# Side-chain changes in a nanobody directed at a Pseudomonas antitoxin domain

The starting design was a 118-residue nanobody, modelled against the helices and extended N-terminal segment of an antitoxin Xre-like helix-turn-helix domain-containing protein from Pseudomonas.

Target sequence: MATLATVRPARDLSKEQGVTGLRAALNILDKWQASSEQACRILRISRSTYTRARQRDPAWSVGLDTDQLQRISMVLNIHAALRLLFDNPDNVYGFPAMANHNAFFNGRAPLEIMAQGDMISLYETYRRIDALRGAQW

Starting nanobody sequence: EVQLVESGGGLVQPGGSLRLSCTASGMISNAIEWGWYRQAPGNQRELAATILFTGEIDYADSVKGRFTISRDKNTVYLQMNSLKPEDTAVYYCHLFRFLRGGMVADYWGQGTQVTVSS

The two are predicted to dock like this:
Amino acid sequence: MATLATVRPARDLSKEQGVTGLRAALNILDKWQASSEQACRILRISRSTYTRARQRDPAWSVGLDTDQLQRISMVLNIHAALRLLFDNPDNVYGFPAMANHNAFFNGRAPLEIMAQGDMISLYETYRRIDALRGAQW
Amino acid sequence: EVQLVESGGGLVQPGGSLRLSCTASGMISNAIEWGWYRQAPGNQRELAATILFTGEIDYADSVKGRFTISRDKNTVYLQMNSLKPEDTAVYYCHLFRFLRGGMVADYWGQGTQVTVSS
Repeated sequence: MATLATVRPARDLSKEQGVTGLRAALNILDKWQASSEQACRILRISRSTYTRARQRDPAWSVGLDTDQLQRISMVLNIHAALRLLFDNPDNVYGFPAMANHNAFFNGRAPLEIMAQGDMISLYETYRRIDALRGAQW
Repeated sequence: EVQLVESGGGLVQPGGSLRLSCTASGMISNAIEWGWYRQAPGNQRELAATILFTGEIDYADSVKGRFTISRDKNTVYLQMNSLKPEDTAVYYCHLFRFLRGGMVADYWGQGTQVTVSS
């Protein structure tokens, strides 16, 4: 074993590292075709933060609280779960925007549920998508 | 878990070229940054080149124009041209990603030696 791994809480990230994570999550949300309003609700960020993060100004930074960092983490991990579930990128980036008839989604798109803005909706969406990797249907 | 395996180091004359490779195994689809740091004897480890998730590339000023980073699926490459003695260092592959539960991880390879000597 040659690889050294260091694991720590996201709240211990520098502002620069937090912004990098925020930009990654926003890139994913854009590929999922989330509107700016939906992205802001999912990550609990202001429109100003959304706009500034997307401008990619290297001098800009922002402090993100624990809740926001957890939301970023869930978006990234939903994306990772979708990459394991689907071989086709069209499905990886299309699945969250498509109506889903699984009992939890009940005809709604996963993105619609994520965009309700509360942590429980985001977490449950993550859990249900993550569970698909181990479920046989 | 994530495993990083570097290769491509060696001894080269000034002005020469080397190509480093770092192959990752495991889950890397949510990697934020992936690239190369280097450490010369007696110095602190410093950034050489990284690729961000967004595709943006960040180079240290000392290597701009001479080094080129690229990525192909689970491998990141560092093409090093016009090598100078001051490029002599151990080059470490580095990957940074978010984990579940609000955690983050930094992964470091064992390093590969690059020596530029006349």

Residues are numbered sequentially along each chain, not by an antibody scheme. The binder's CDR3 lay alongside the target's N-terminal segment, forming backbone hydrogen bonds from target Leu4 to Ala10. It also set Phe98 among target Leu13, Ile72 and Leu76, while CDR1 and CDR2 rested against the helices. All structures and binding effects described here came from computation, not measurement.

Each mutant was made from, and compared with, the best design so far, termed the reference.

## The N-terminal strand and the helical face

Changing asparagine 30 to alanine and tyrosine 107 to phenylalanine made little difference to predicted binding. In CDR1, Ala30 gave up a hydrogen bond to target Asn77 and only grazed Ala80. In CDR3, Phe107 covered target Thr3 and Ala5 as tyrosine had. Neither polar group appeared essential, and the reference was kept.

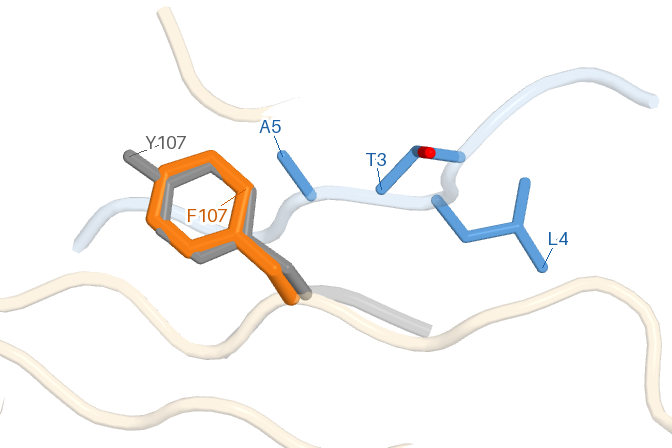
Tyrosine 107 to phenylalanine beside target Thr3, Leu4 and Ala5, with the old side chain gray, the new one orange and target residues blue. These views use one predicted model apiece and draw its polar contacts as dashes; the text counts only contacts that most of the models share.

For leucine 99 to tryptophan, in CDR3, the predicted outcome was a loss. Leucine had rested against target Val7, with its backbone hydrogen-bonded to Ser73. The mutant could not be placed reliably on the target, so crowding by the large indole ring remained only a possible cause.

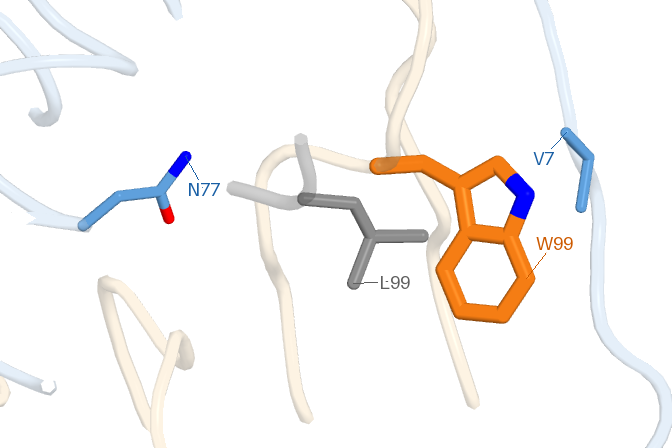
Leucine 99 to tryptophan, with target Val7 and Asn77.

The binder was next altered by serine 29 to threonine and valine 104 to serine, and its modelled grip tightened. In CDR1, threonine's extra methyl group accompanied firmer contact with target Ala80. In CDR3, Ser104 gave up valine's nonpolar contacts with target Arg8 and Ala10, but kept Leu13 and the backbone pairing, and added a hydrogen bond to the Arg8 backbone. Either change could have been responsible, and both entered the reference.

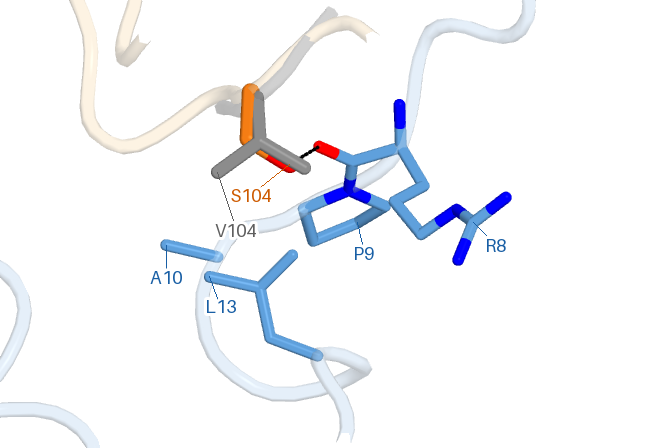
Valine 104 to serine, with target Arg8, Pro9, Ala10 and Leu13.

By the model's reckoning, the glutamate 56 to aspartate mutant bound about as well as the reference. The shorter CDR2 side chain preserved the salt bridge to target Arg56, suggesting that charge mattered more than length in this arrangement. Glutamate was retained.

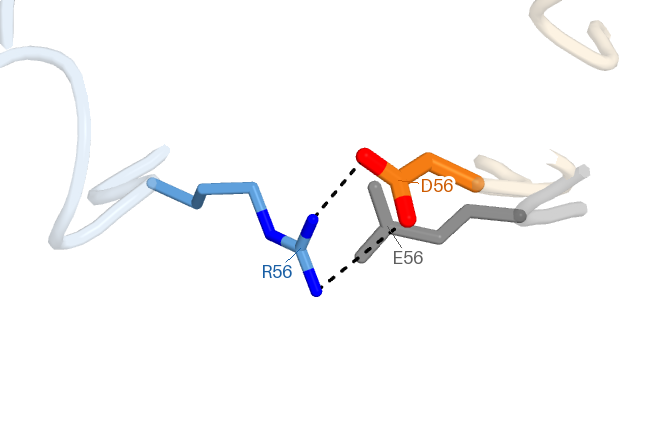
Glutamate 56 to aspartate, with target Arg56.

After phenylalanine 53 to valine and methionine 103 to tyrosine, predicted binding improved. Phe53 had lain against target Ala24, Ile28 and His79, whereas valine only brushed the helices. Its CDR2 neighbours gained contacts, Thr54 with target Ile28 and Lys31 and Glu56 through a hydrogen bond to Asn27, perhaps because the smaller residue let the loop settle. Tyr103 offered a broad ring to methionine's former partners, target Val7, Arg8 and Pro9, although binder Ser104 lost its added hydrogen bond. The two changes were carried forward together, their contributions unresolved.

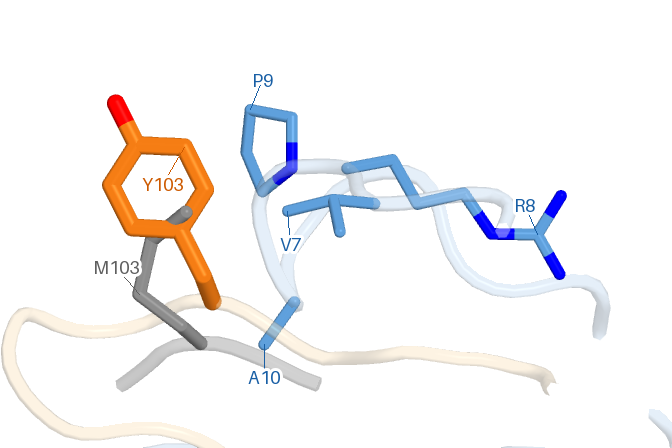
Methionine 103 to tyrosine, with target Val7, Arg8, Pro9 and Ala10.

The mutant combining isoleucine 57 to tyrosine with tyrosine 103 to glutamine was expected to bind far more weakly than the reference. Ile57 in CDR2 had only grazed target Arg56, and neither new side chain found a lasting partner. Binder Leu99 also left target Val7. A flexible, polar glutamine plausibly covered Val7 to Pro9 less well than methionine or tyrosine, though its effect was not isolated.

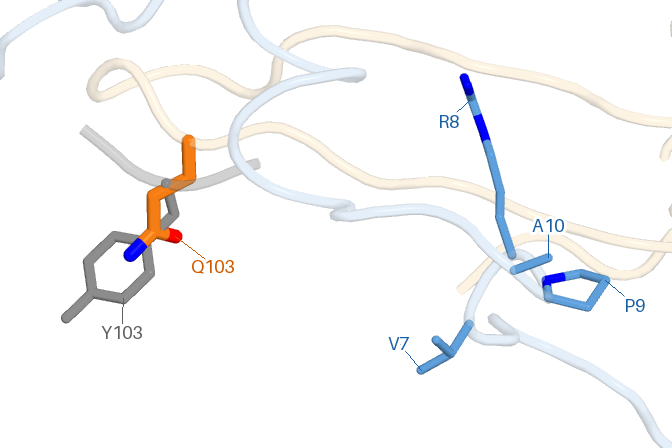
Tyrosine 103 to glutamine, with target Val7, Arg8, Pro9 and Ala10.

## CDR3 anchoring and the CDR2 edge

Changing phenylalanine 98 to histidine and aspartate 106 to lysine was predicted to impair binding severely. The more polar His98 hydrogen-bonded to target Ser73 but lost Leu13 and Ile72. Asp106, further along CDR3, had held the backbone of target Thr6, a salt bridge to Arg8 and a hydrogen bond to Gln17. Lysine paired with target Glu16 instead, and the binder shifted. The new polar bonds seemingly could not replace the original anchors.

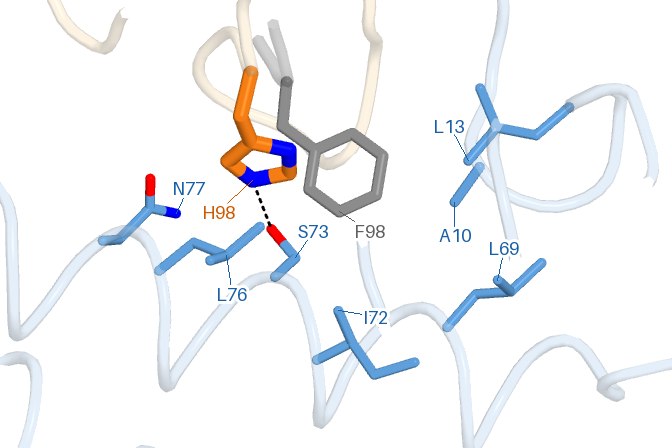
Phenylalanine 98 to histidine, with target residues including Leu13, Ile72, Ser73 and Leu76.

For glutamate 56 to aspartate together with aspartate 106 to serine, the computed outcome was a large loss. No dependable bound arrangement emerged. The short, neutral Ser106 could not reproduce the salt bridge to target Arg8, making it a likely cause. However, Glu56 now engaged target Asn27, so the earlier tolerance of aspartate might no longer have applied.

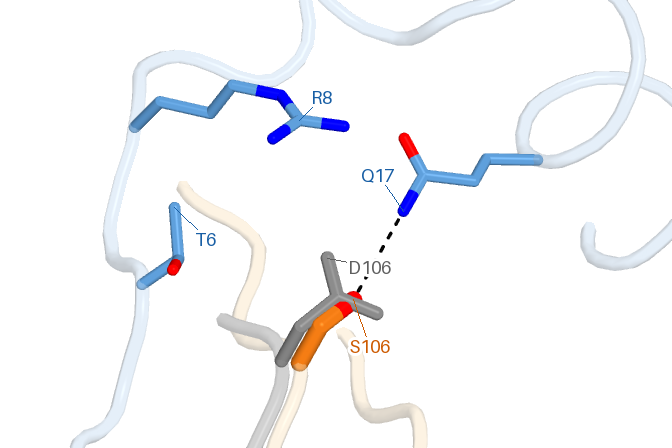
Aspartate 106 to serine, with target Thr6, Arg8 and Gln17.

With threonine 54 changed to isoleucine and tyrosine 103 to histidine, the binder's predicted grip loosened. Lacking a hydroxyl, Ile54 forfeited the hydrogen bond to target Asn27, and it exchanged contact with Lys31 for Tyr93. His103 still lay along target Val7 to Pro9, but binder Ser104 lost Leu13. The missing hydrogen bond and the smaller, more polar ring were both possible costs.

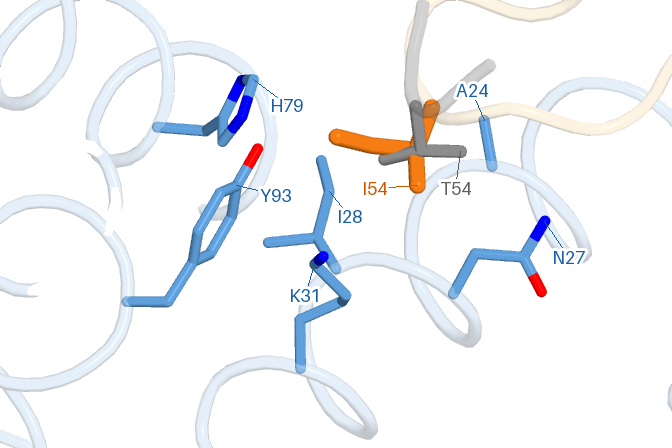
Threonine 54 to isoleucine, with target residues including Asn27, Ile28, Lys31 and Tyr93.

The model rated the mutant carrying glutamate 33 to proline and phenylalanine 98 to leucine a much weaker binder. Pro33 kept glutamate's contact with target Thr20, though it may have strained CDR1. Leu98 retained target Ile72 and Leu76 but lost Leu13 and Ser73, suggesting that hydrophobicity alone could not replace the ring's reach.

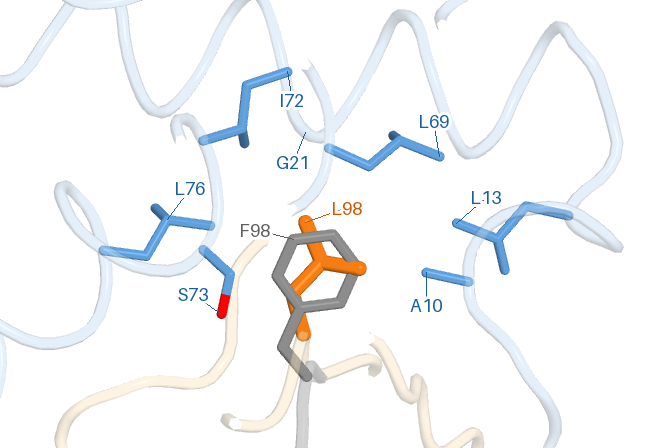
Phenylalanine 98 to leucine, with target residues including Leu13, Ile72, Ser73 and Leu76.

Following phenylalanine 98 to tyrosine and leucine 99 to alanine, predicted binding deteriorated sharply. Tyr98 kept all of phenylalanine's partners, while Ala99 lost target Val7 and merely skimmed Ser73. The shortened side chain was the more visible defect, but placing a hydroxyl in a largely nonpolar site might also have been costly.

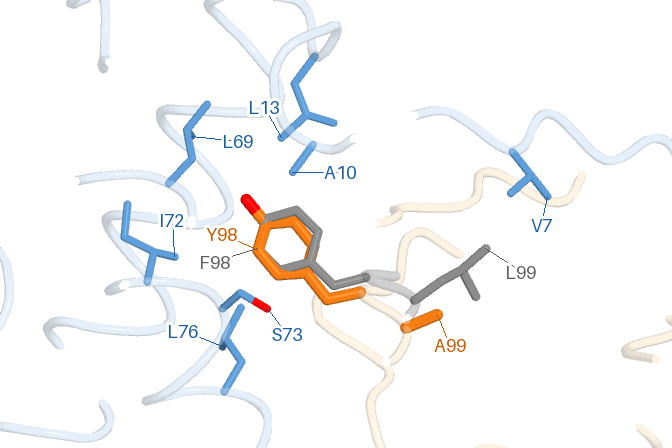
Phenylalanine 98 to tyrosine and leucine 99 to alanine, with target residues including Val7, Leu13, Ile72 and Leu76.

The arginine 100 to proline mutant was predicted to bind far more weakly than the reference. Arginine had reached from CDR3 to hydrogen-bond with target Tyr126, whereas proline lay against Asn77. A backbone hydrogen bond from binder Leu99 to target Ser73 returned without compensating. Proline's short reach or its constraint on the loop could have accounted for the result.

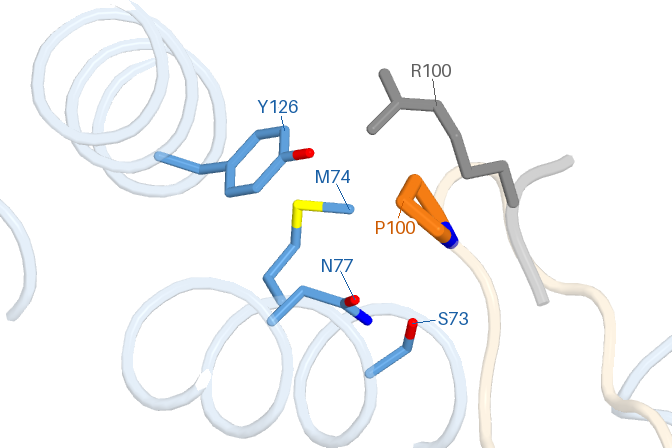
Arginine 100 to proline, with target Ser73, Met74, Asn77 and Tyr126.

## The helix contacts and the adjoining strand

Changing isoleucine 32 to valine, in CDR1, was predicted to improve binding. Valine touched target Thr20 and Leu76 just as isoleucine had, and binder Arg100 now lay near the like-charged target Arg133. These contacts did not explain the gain, although the smaller side chain may have fitted more easily between the helices. This mutant became the reference.

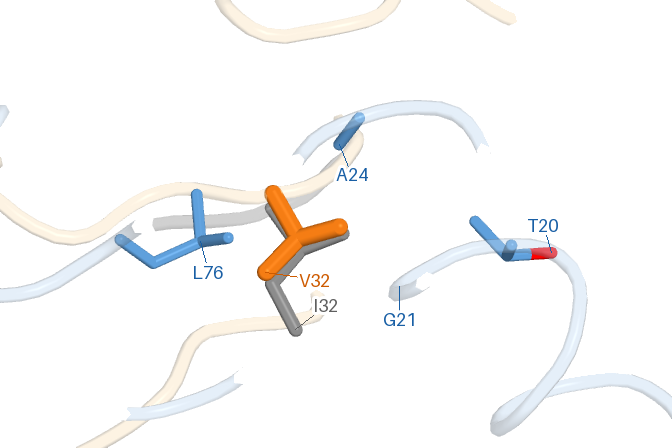
Isoleucine 32 to valine, with target Thr20, Gly21, Ala24 and Leu76.

The modelled outcome of leucine 52 to valine, in CDR2, was a large loss. Leucine had only lightly touched target Thr20, Arg23, Ala24 and Asn27, and valine fell short of Arg23 and Asn27. Binder Val32, Thr54 and Glu56 also lost contacts with the helices. Valine's branching next to the backbone may have disturbed how the loop sat.

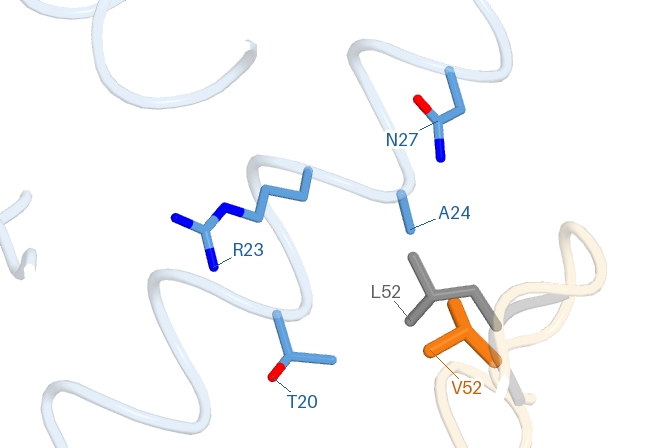
Leucine 52 to valine, with target Thr20, Arg23, Ala24 and Asn27.

The binder was then altered by glutamate 56 to aspartate and arginine 100 to proline, which greatly loosened its predicted grip. Asp56 kept the hydrogen bond to target Asn27 but made less contact with it. Pro100 again lay against target Asn77. Since proline alone had been damaging, it was the likelier cause, even though it removed a positive charge near target Arg133.

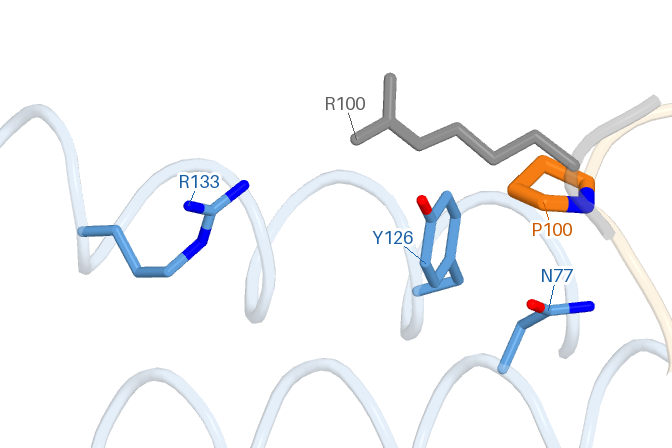
Arginine 100 to proline, with target Asn77, Tyr126 and Arg133.

By the model's estimate, pairing glutamate 56 to aspartate with phenylalanine 98 to leucine gave a weaker binder. Asp56 again held target Asn27 by a hydrogen bond alone. Leu98 kept target Leu76 and formed a backbone hydrogen bond to Ser73, but lost Ala10, Leu13 and Ile72. This again suggested that the ring served to bridge the N-terminal segment and the helix.

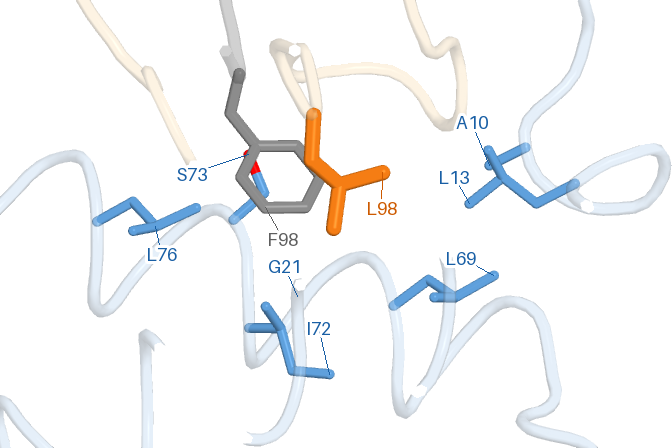
Phenylalanine 98 to leucine, with target residues including Ala10, Leu13, Ile72 and Leu76.

Computed binding declined after alanine 105 to aspartate, in CDR3. Alanine had just skimmed target Thr6 and Val7. Aspartate pressed against Val7 while binder Leu99 lost it, and framework residues Gln3 and Leu4 lost their hydrogen bonds to target Thr3. A carboxylate beside nonpolar valine may have unsettled the strand.

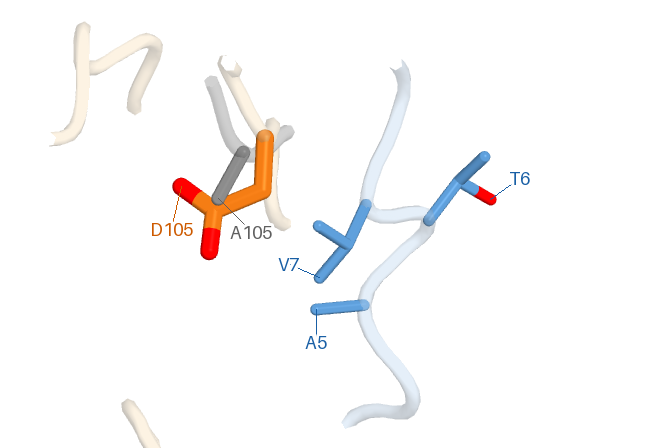
Alanine 105 to aspartate, with target Ala5, Thr6 and Val7.

The mutant with asparagine 30 to glycine and leucine 52 to aspartate was expected to bind on a par with the reference. Position 30 stayed marginal, grazing target Leu76 and Asn77. Asp52 gained a hydrogen bond to target Asn27 as binder Thr54 lost its own, possibly an even exchange. Like leucine, and unlike valine, aspartate branches one carbon further out and reached Asn27. The reference was unchanged.

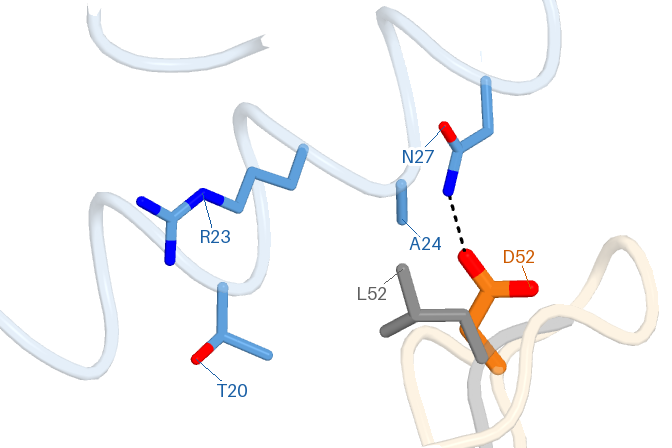
Leucine 52 to aspartate, with target Thr20, Arg23, Ala24 and Asn27.

## The interface as a whole

The best design was the isoleucine 32 to valine mutant, which also carried Thr29, Val53, Tyr103 and Ser104. It was predicted to bind far better than the starting nanobody, with a confidently modelled interface.

Final sequence: EVQLVESGGGLVQPGGSLRLSCTASGMITNAVEWGWYRQAPGNQRELAATILVTGEIDYADSVKGRFTISRDKNTVYLQMNSLKPEDTAVYYCHLFRFLRGGYSADYWGQGTQVTVSS

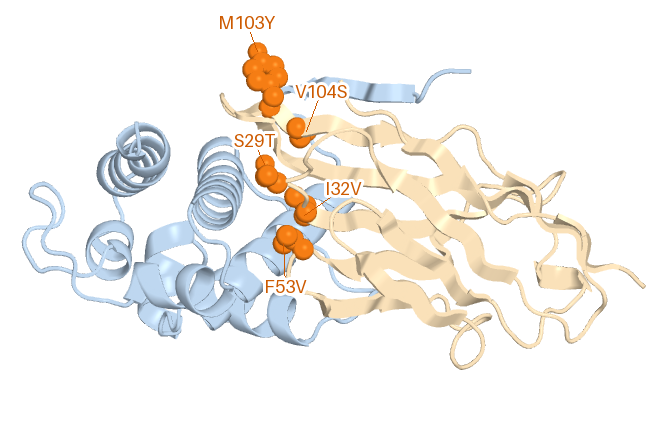
The final complex, with the target pale blue, the binder pale orange and side chains that differ from the start as orange spheres.

The predictions favored a CDR3 paired with the target's N-terminal strand through backbone hydrogen bonds at binder positions 102, 104, 106 and 108. They favored Phe98 bridging target Leu13, Ile72 and Leu76, a medium-sized hydrophobe such as Leu99 against Val7, a broad side chain such as Tyr103 along Val7 to Pro9, and Asp106 near Arg8 and Gln17. Against the helices, they favored compact residues at binder positions 32 and 53, a side chain at 52 able to reach target Asn27, and hydrogen bonding to that asparagine, as from Thr54 and Glu56. Position 30 appeared permissive, and position 107 accepted either ring tried. Much of this evidence came from paired changes.

The changes most clearly to be avoided, each predicted to weaken binding on its own, were valine at binder position 52, tryptophan at 99, proline at 100 and aspartate at 105. Every mutant that replaced Phe98 or Asp106 also fared worse in the predictions, though always alongside another change.